Q: The target is an immunity protein from the Klebsiella/Raoultella group.

Target sequence: MSDIELERFKTMLREESIDDLLTALAYKMPLHRLDPLIIRGRTEHITNSELIESFDRLYKAGILMTGENGQVVKGPKWVEPEFVKTEKYFPHPR

Starting antibody Fv: VH: QVQLQQSGDDLVKPGASVKLSCKASGYDFTGYQIDWIKQRPGQGLEWIGRILPQNGQTYYNEIFKGKATLTVDISSSTAYIQLSSLSSEDSAVYFCARGIQFFHALLYWGQGTSVTVSS VL: DIQMTQSPASLSASVGETVTITCRTSGDIDNALAWYQQKQGKSPQLLVYNADRLMDGVPSRFSGSGSVTQYTLKISSLQPEDFGNYYCQHYNPRTSTFGGGTKVEIK

A: The structures and binding effects here are all computed predictions, plausible but unmeasured.

Q: Numbering runs sequentially along each chain, with H: and L: marking the antibody's heavy and light chains and target residues unprefixed. Does the antibody bind better with H:Phe103→Arg? This CDR-H3 ring rests against Leu31, His32 and Asp35.

A: No, it is predicted to bind worse. Arginine keeps Leu31 and forms a salt bridge with Asp35, and H:Phe102 gains packing. However, some light-chain contacts with Ile46 and Asn48 disappear, which may outweigh those gains.

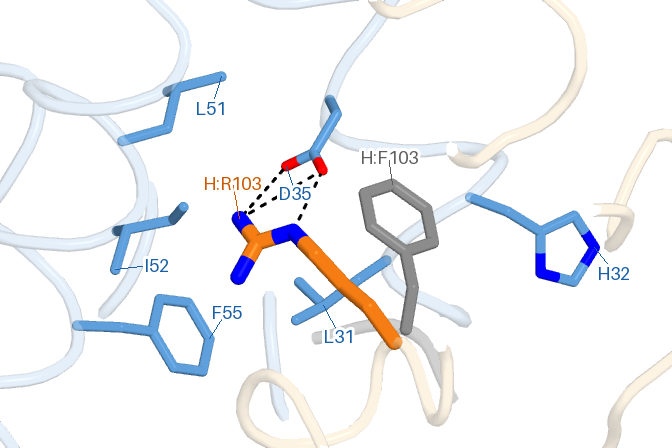
H:Phe103→Arg near Leu31, His32 and Asp35, with the old side chain gray, the new one orange and target residues blue. Only one of the repeated predictions is pictured each time, with dashes for its possible hydrogen bonds; the text counts only contacts that most of the models share.

Q: In CDR-L2, L:Arg53 pairs with Asp35, touches Ile39 and hydrogen-bonds to the Ile46 backbone. Would L:Arg53→Lys be a gain or a loss?

A: A large predicted loss, with no reliable binding arrangement. Lysine keeps the charge, so arginine's reach and branched hydrogen-bonding group probably matter.

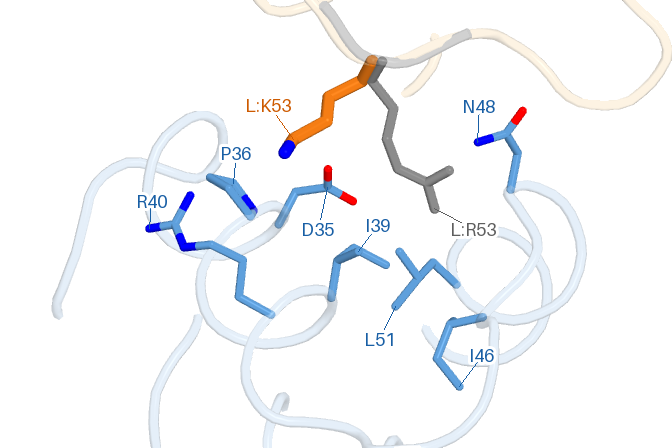
L:Arg53→Lys laid onto the earlier pose, near Asp35, Ile39 and Ile46.

Q: Nearby, L:Asn50 lies against His32 and bonds to its backbone. Would L:Asn50→Phe be expected to raise or lower binding?

A: Lower it, most likely. The new contacts are uncertain, but phenylalanine's side chain cannot make that hydrogen bond and may be too bulky.

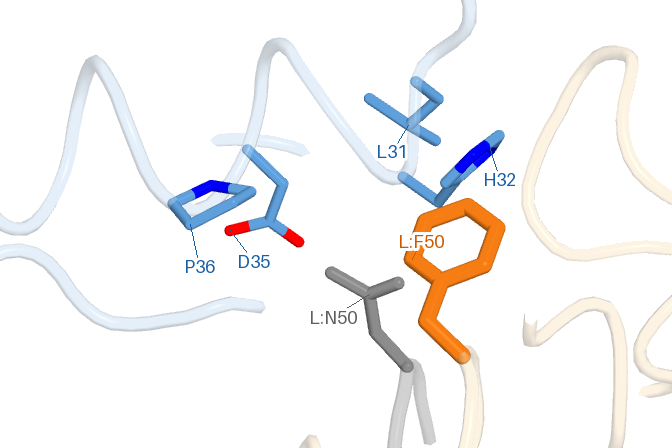
L:Asn50→Phe beside Leu31, His32 and Asp35.

Q: Weaker or stronger with L:Leu54→Ile, at a CDR-L2 position that only grazes Asn48?

A: Neither, by prediction. Isoleucine stays just as peripheral, which probably explains it. L:Tyr49 gains contact with Asp35, while H:Leu52 loses Thr66.

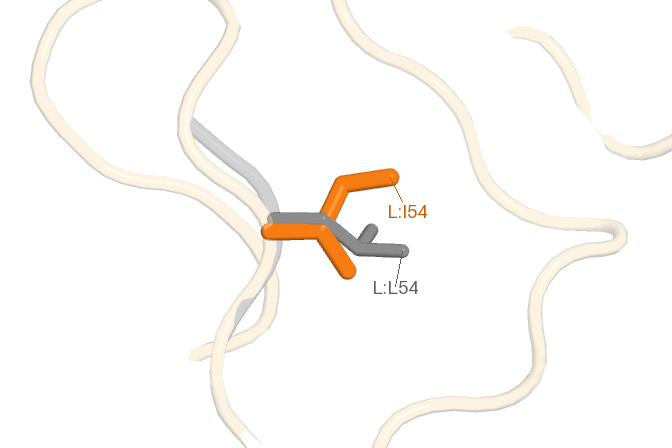
L:Leu54→Ile, with no target residue close enough to draw.

Q: H:Ile100 in CDR-H3 leans on Ile52. Is binding better with H:Ile100→Leu?

A: No, it is modelled as about the same. H:Leu52 loses Thr66, but the new leucine keeps Ile52, apparently serving as an equivalent hydrophobic partner.

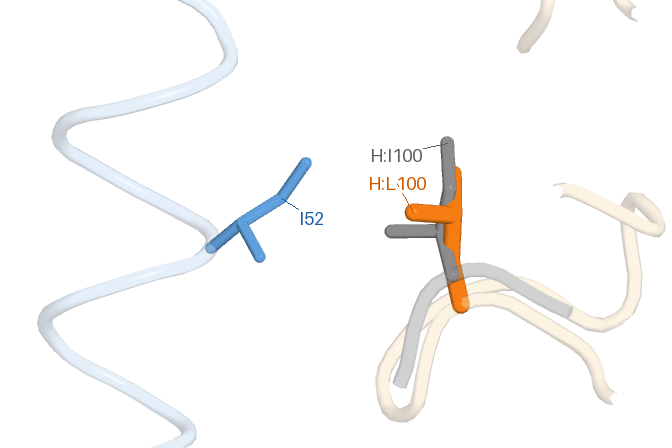
H:Ile100→Leu beside Ile52.

Q: Gain or loss with H:Gly31→His + L:Met55→Arg + L:Asp56→Leu? The CDR-H1 glycine's backbone bonds to Thr66. In CDR-L2, the methionine touches Asn48, while the aspartate meets Thr47 and hydrogen-bonds with Asn48 and Ser49.

A: A large computed loss, leaving no dependable pose. Removing aspartate's polar bonds is a plausible cause, but this round cannot separate the three mutations.

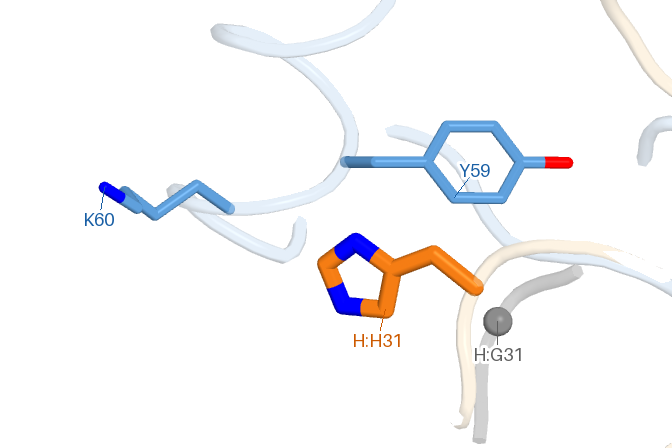
H:Gly31→His laid onto the earlier pose, near Tyr59 and Lys60.

Q: H:Gln101 in CDR-H3 contacts Phe55 and Tyr59, hydrogen-bonding to the latter. Should H:Gln101→Pro raise or lower binding relative to the current lead, still the starting design?

A: It is expected to raise it, and joins the current lead. Proline retains only the packing against Tyr59, so contacts don't explain the gain. It may stiffen the loop in a useful shape.

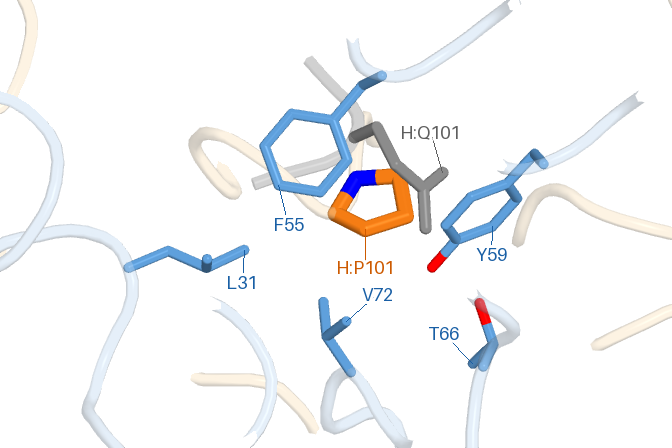
H:Gln101→Pro near Phe55 and Tyr59.

Q: Its neighbor H:Phe102 now touches Leu22, Asp35, Leu51 and Phe55. Weaker or stronger with H:Phe102→Tyr?

A: Stronger in the prediction, so it is kept. Tyrosine settles against Leu31 instead, as does H:Phe103. The rings may sit together more favorably, though no new hydrogen bond explains the gain.

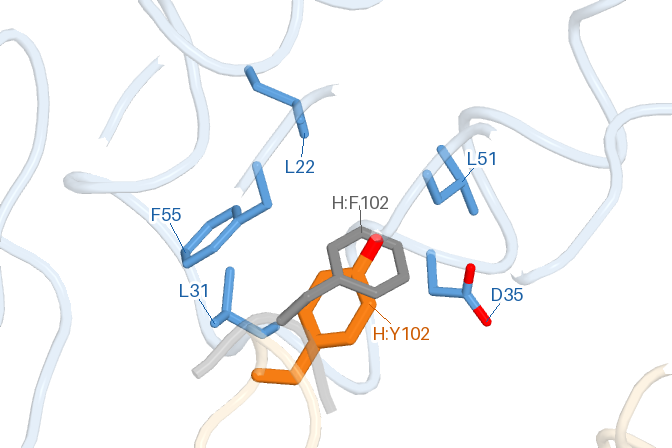
H:Phe102→Tyr among Leu22, Leu31, Asp35, Leu51 and Phe55.

Q: With H:Phe103 now touching just Leu31, does H:Phe103→Val improve binding?

A: No, predicted binding is about the same, and phenylalanine stays. Valine also reaches Leu31, suggesting that a smaller hydrophobic group suffices.

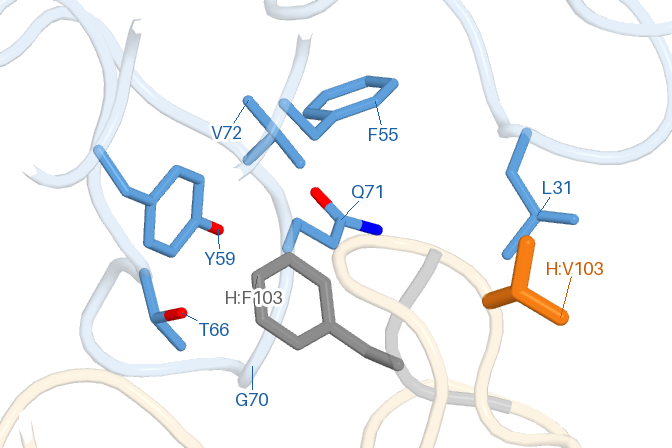
H:Phe103→Val with Leu31, Phe55 and Tyr59.

Q: H:Leu107 in CDR-H3 just brushes Ile52. Is H:Leu107→Asn a gain or a loss?

A: A predicted loss. Asparagine makes no lasting target contact, H:Tyr32 loses Tyr59, and H:Gln54 replaces H:Leu52 against Thr66. Leucine may help support the loop.

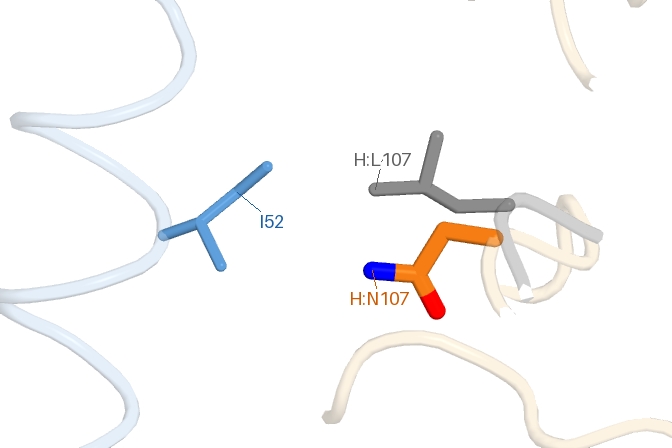
H:Leu107→Asn near Ile52.

Q: Would H:Phe103→Trp + L:Arg53→Val + L:Asp56→Ser raise or lower binding? The phenylalanine meets Leu31, the arginine Asp35 and Ile39, and the aspartate Thr47 through Ser49.

A: Lower it sharply, the prediction says, with no trustworthy placement on the target. Losing the Asp35 salt bridge is a likely contributor, given how sensitive L:Arg53 appears, but the other mutations may share the blame.

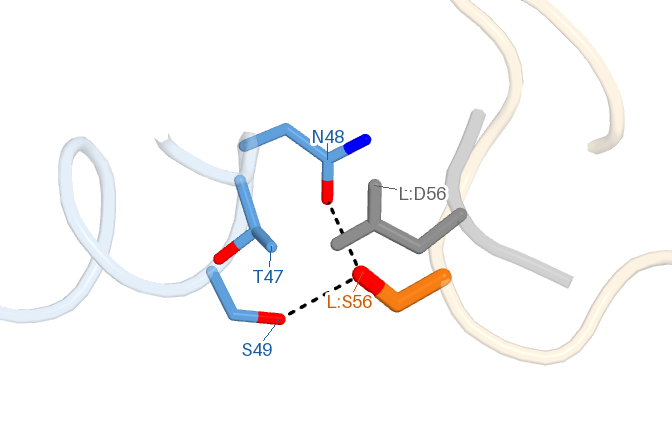
L:Asp56→Ser beside Thr47, Asn48 and Ser49.

Q: L:Pro93 in CDR-L3 sits against Gly70. Weaker or stronger with L:Pro93→Leu?

A: Neither, as modelled. Leucine touches Gln71 instead, and H:Tyr59 loses its bond to the Glu68 backbone. This looks like a roughly even trade along a target loop.

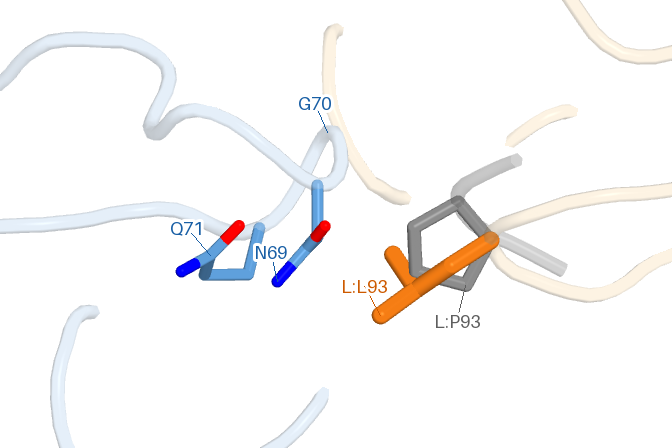
L:Pro93→Leu near Asn69, Gly70 and Gln71.

Q: Does H:Tyr102→Trp, enlarging the ring against Leu31, give better binding?

A: No, it is computed to be about the same, so tyrosine stays. Tryptophan touches Leu31 and Phe55, and H:Tyr59 bonds to Asn69. There seems to be room for a larger ring but little reward.

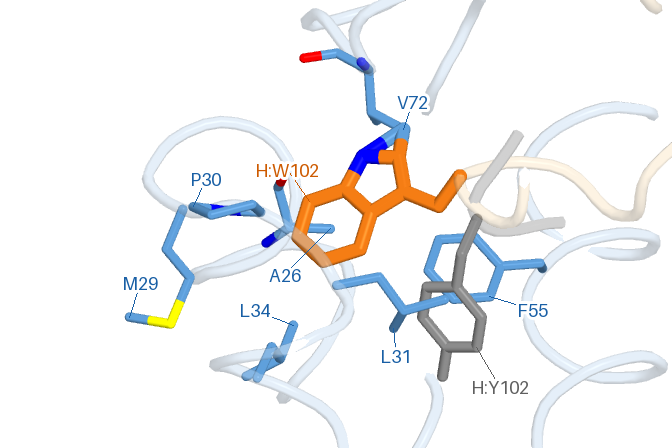
H:Tyr102→Trp near Leu31 and Phe55.

Q: Would L:Leu54→Thr be a gain or a loss, given that leucine hardly reaches Asn48?

A: Neither is predicted. Threonine also only skims Asn48, while H:Tyr102 gains Asp35 and H:Phe103 loses Leu31. As with isoleucine, the side chain seems to matter little.

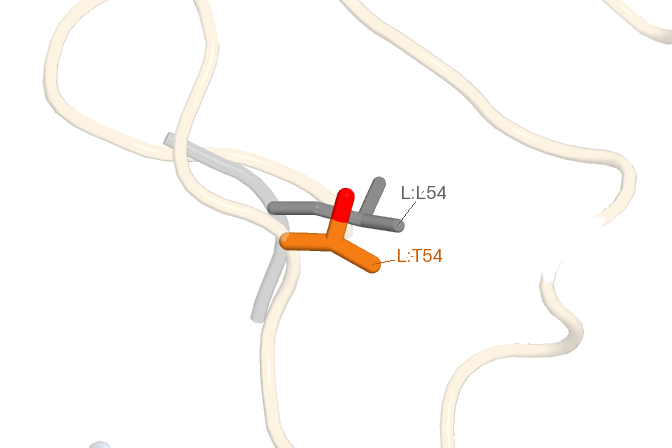
L:Leu54→Thr, with no target residue within drawing range.

Q: H:Ile100 still rests on Ile52. Would H:Ile100→His be expected to raise or lower binding?

A: Raise it, most likely, and it enters the current lead. Histidine lies against Phe55 and hydrogen-bonds to Asp56. H:Phe103 gains Leu51 and Ile52, and H:Leu107 gains Ile52, although contacts with Thr66, Glu68 and Arg33 drop away elsewhere. A polar ring probably suits this aromatic and acidic patch better than isoleucine or leucine can.

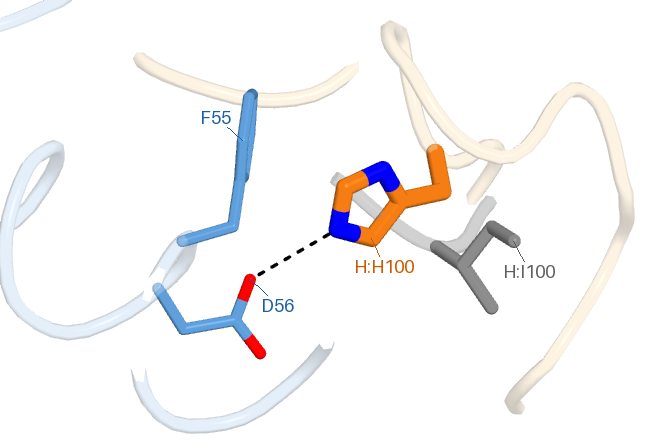
H:Ile100→His beside Phe55 and Asp56, with the old binder laid onto the new pose.

Q: Weaker or stronger with H:Phe103→Val + L:Ala32→Val + L:Pro93→Asn? The phenylalanine now contacts Leu31, Leu51, Ile52 and Phe55, the CDR-L1 alanine has no consistent target partner, and the proline touches Gly70.

A: Stronger, by prediction, and all three are kept. H:Val103 touches Ile52, L:Val32 reaches His32, and L:Asn93 spans Gly70 and Gln71. H:His100 adds Ile52, H:Pro101 loses Tyr59, and H:Tyr102 trades Ala26 and Met29 for packing and a hydrogen bond with Asp35. Broader light-chain contact and a resettled CDR-H3 may both help, but no single mutation can take the credit.

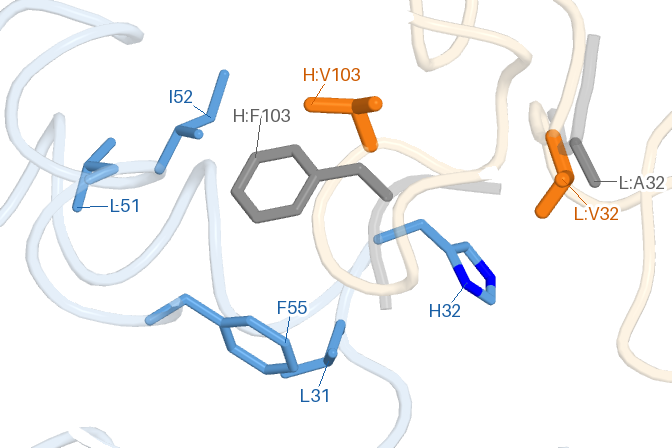
H:Phe103→Val + L:Ala32→Val near Leu31, His32 and Ile52.

Q: Which design is best overall?

A: The one carrying H:Ile100→His + H:Gln101→Pro + H:Phe102→Tyr + H:Phe103→Val + L:Ala32→Val + L:Pro93→Asn. It is predicted to bind far better than the start, with a confidently modelled interface.

Its sequence: VH: QVQLQQSGDDLVKPGASVKLSCKASGYDFTGYQIDWIKQRPGQGLEWIGRILPQNGQTYYNEIFKGKATLTVDISSSTAYIQLSSLSSEDSAVYFCARGHPYVHALLYWGQGTSVTVSS VL: DIQMTQSPASLSASVGETVTITCRTSGDIDNVLAWYQQKQGKSPQLLVYNADRLMDGVPSRFSGSGSVTQYTLKISSLQPEDFGNYYCQHYNNRTSTFGGGTKVEIK

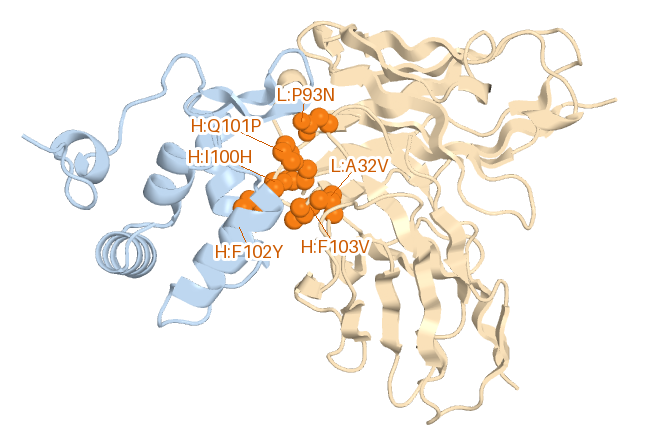
The final complex, with the target pale blue, the binder pale orange and changed side chains as orange spheres.

Q: What does this target want from a binder?

A: The predictions favor keeping the light chain's polar anchors: L:Arg53 at Asp35, L:Asn50 at His32 and probably L:Asp56 at Asn48 and Ser49, though that aspartate changes only alongside other mutations. Against the target's helices, they favor a CDR-H3 with hydrogen-bonding H:His100 facing Phe55 and Asp56, rigid H:Pro101, a polar aromatic such as H:Tyr102, and hydrophobic residues such as H:Val103 and H:Leu107. L:Val32 and L:Asn93 are supported only as a set with H:Val103, while L:Leu54 tolerates change.

They disfavor replacing L:Arg53, even with lysine, as well as a bulky ring in place of L:Asn50, arginine at H:103 or asparagine at H:107. Extra contacts alone do not reliably improve predicted binding.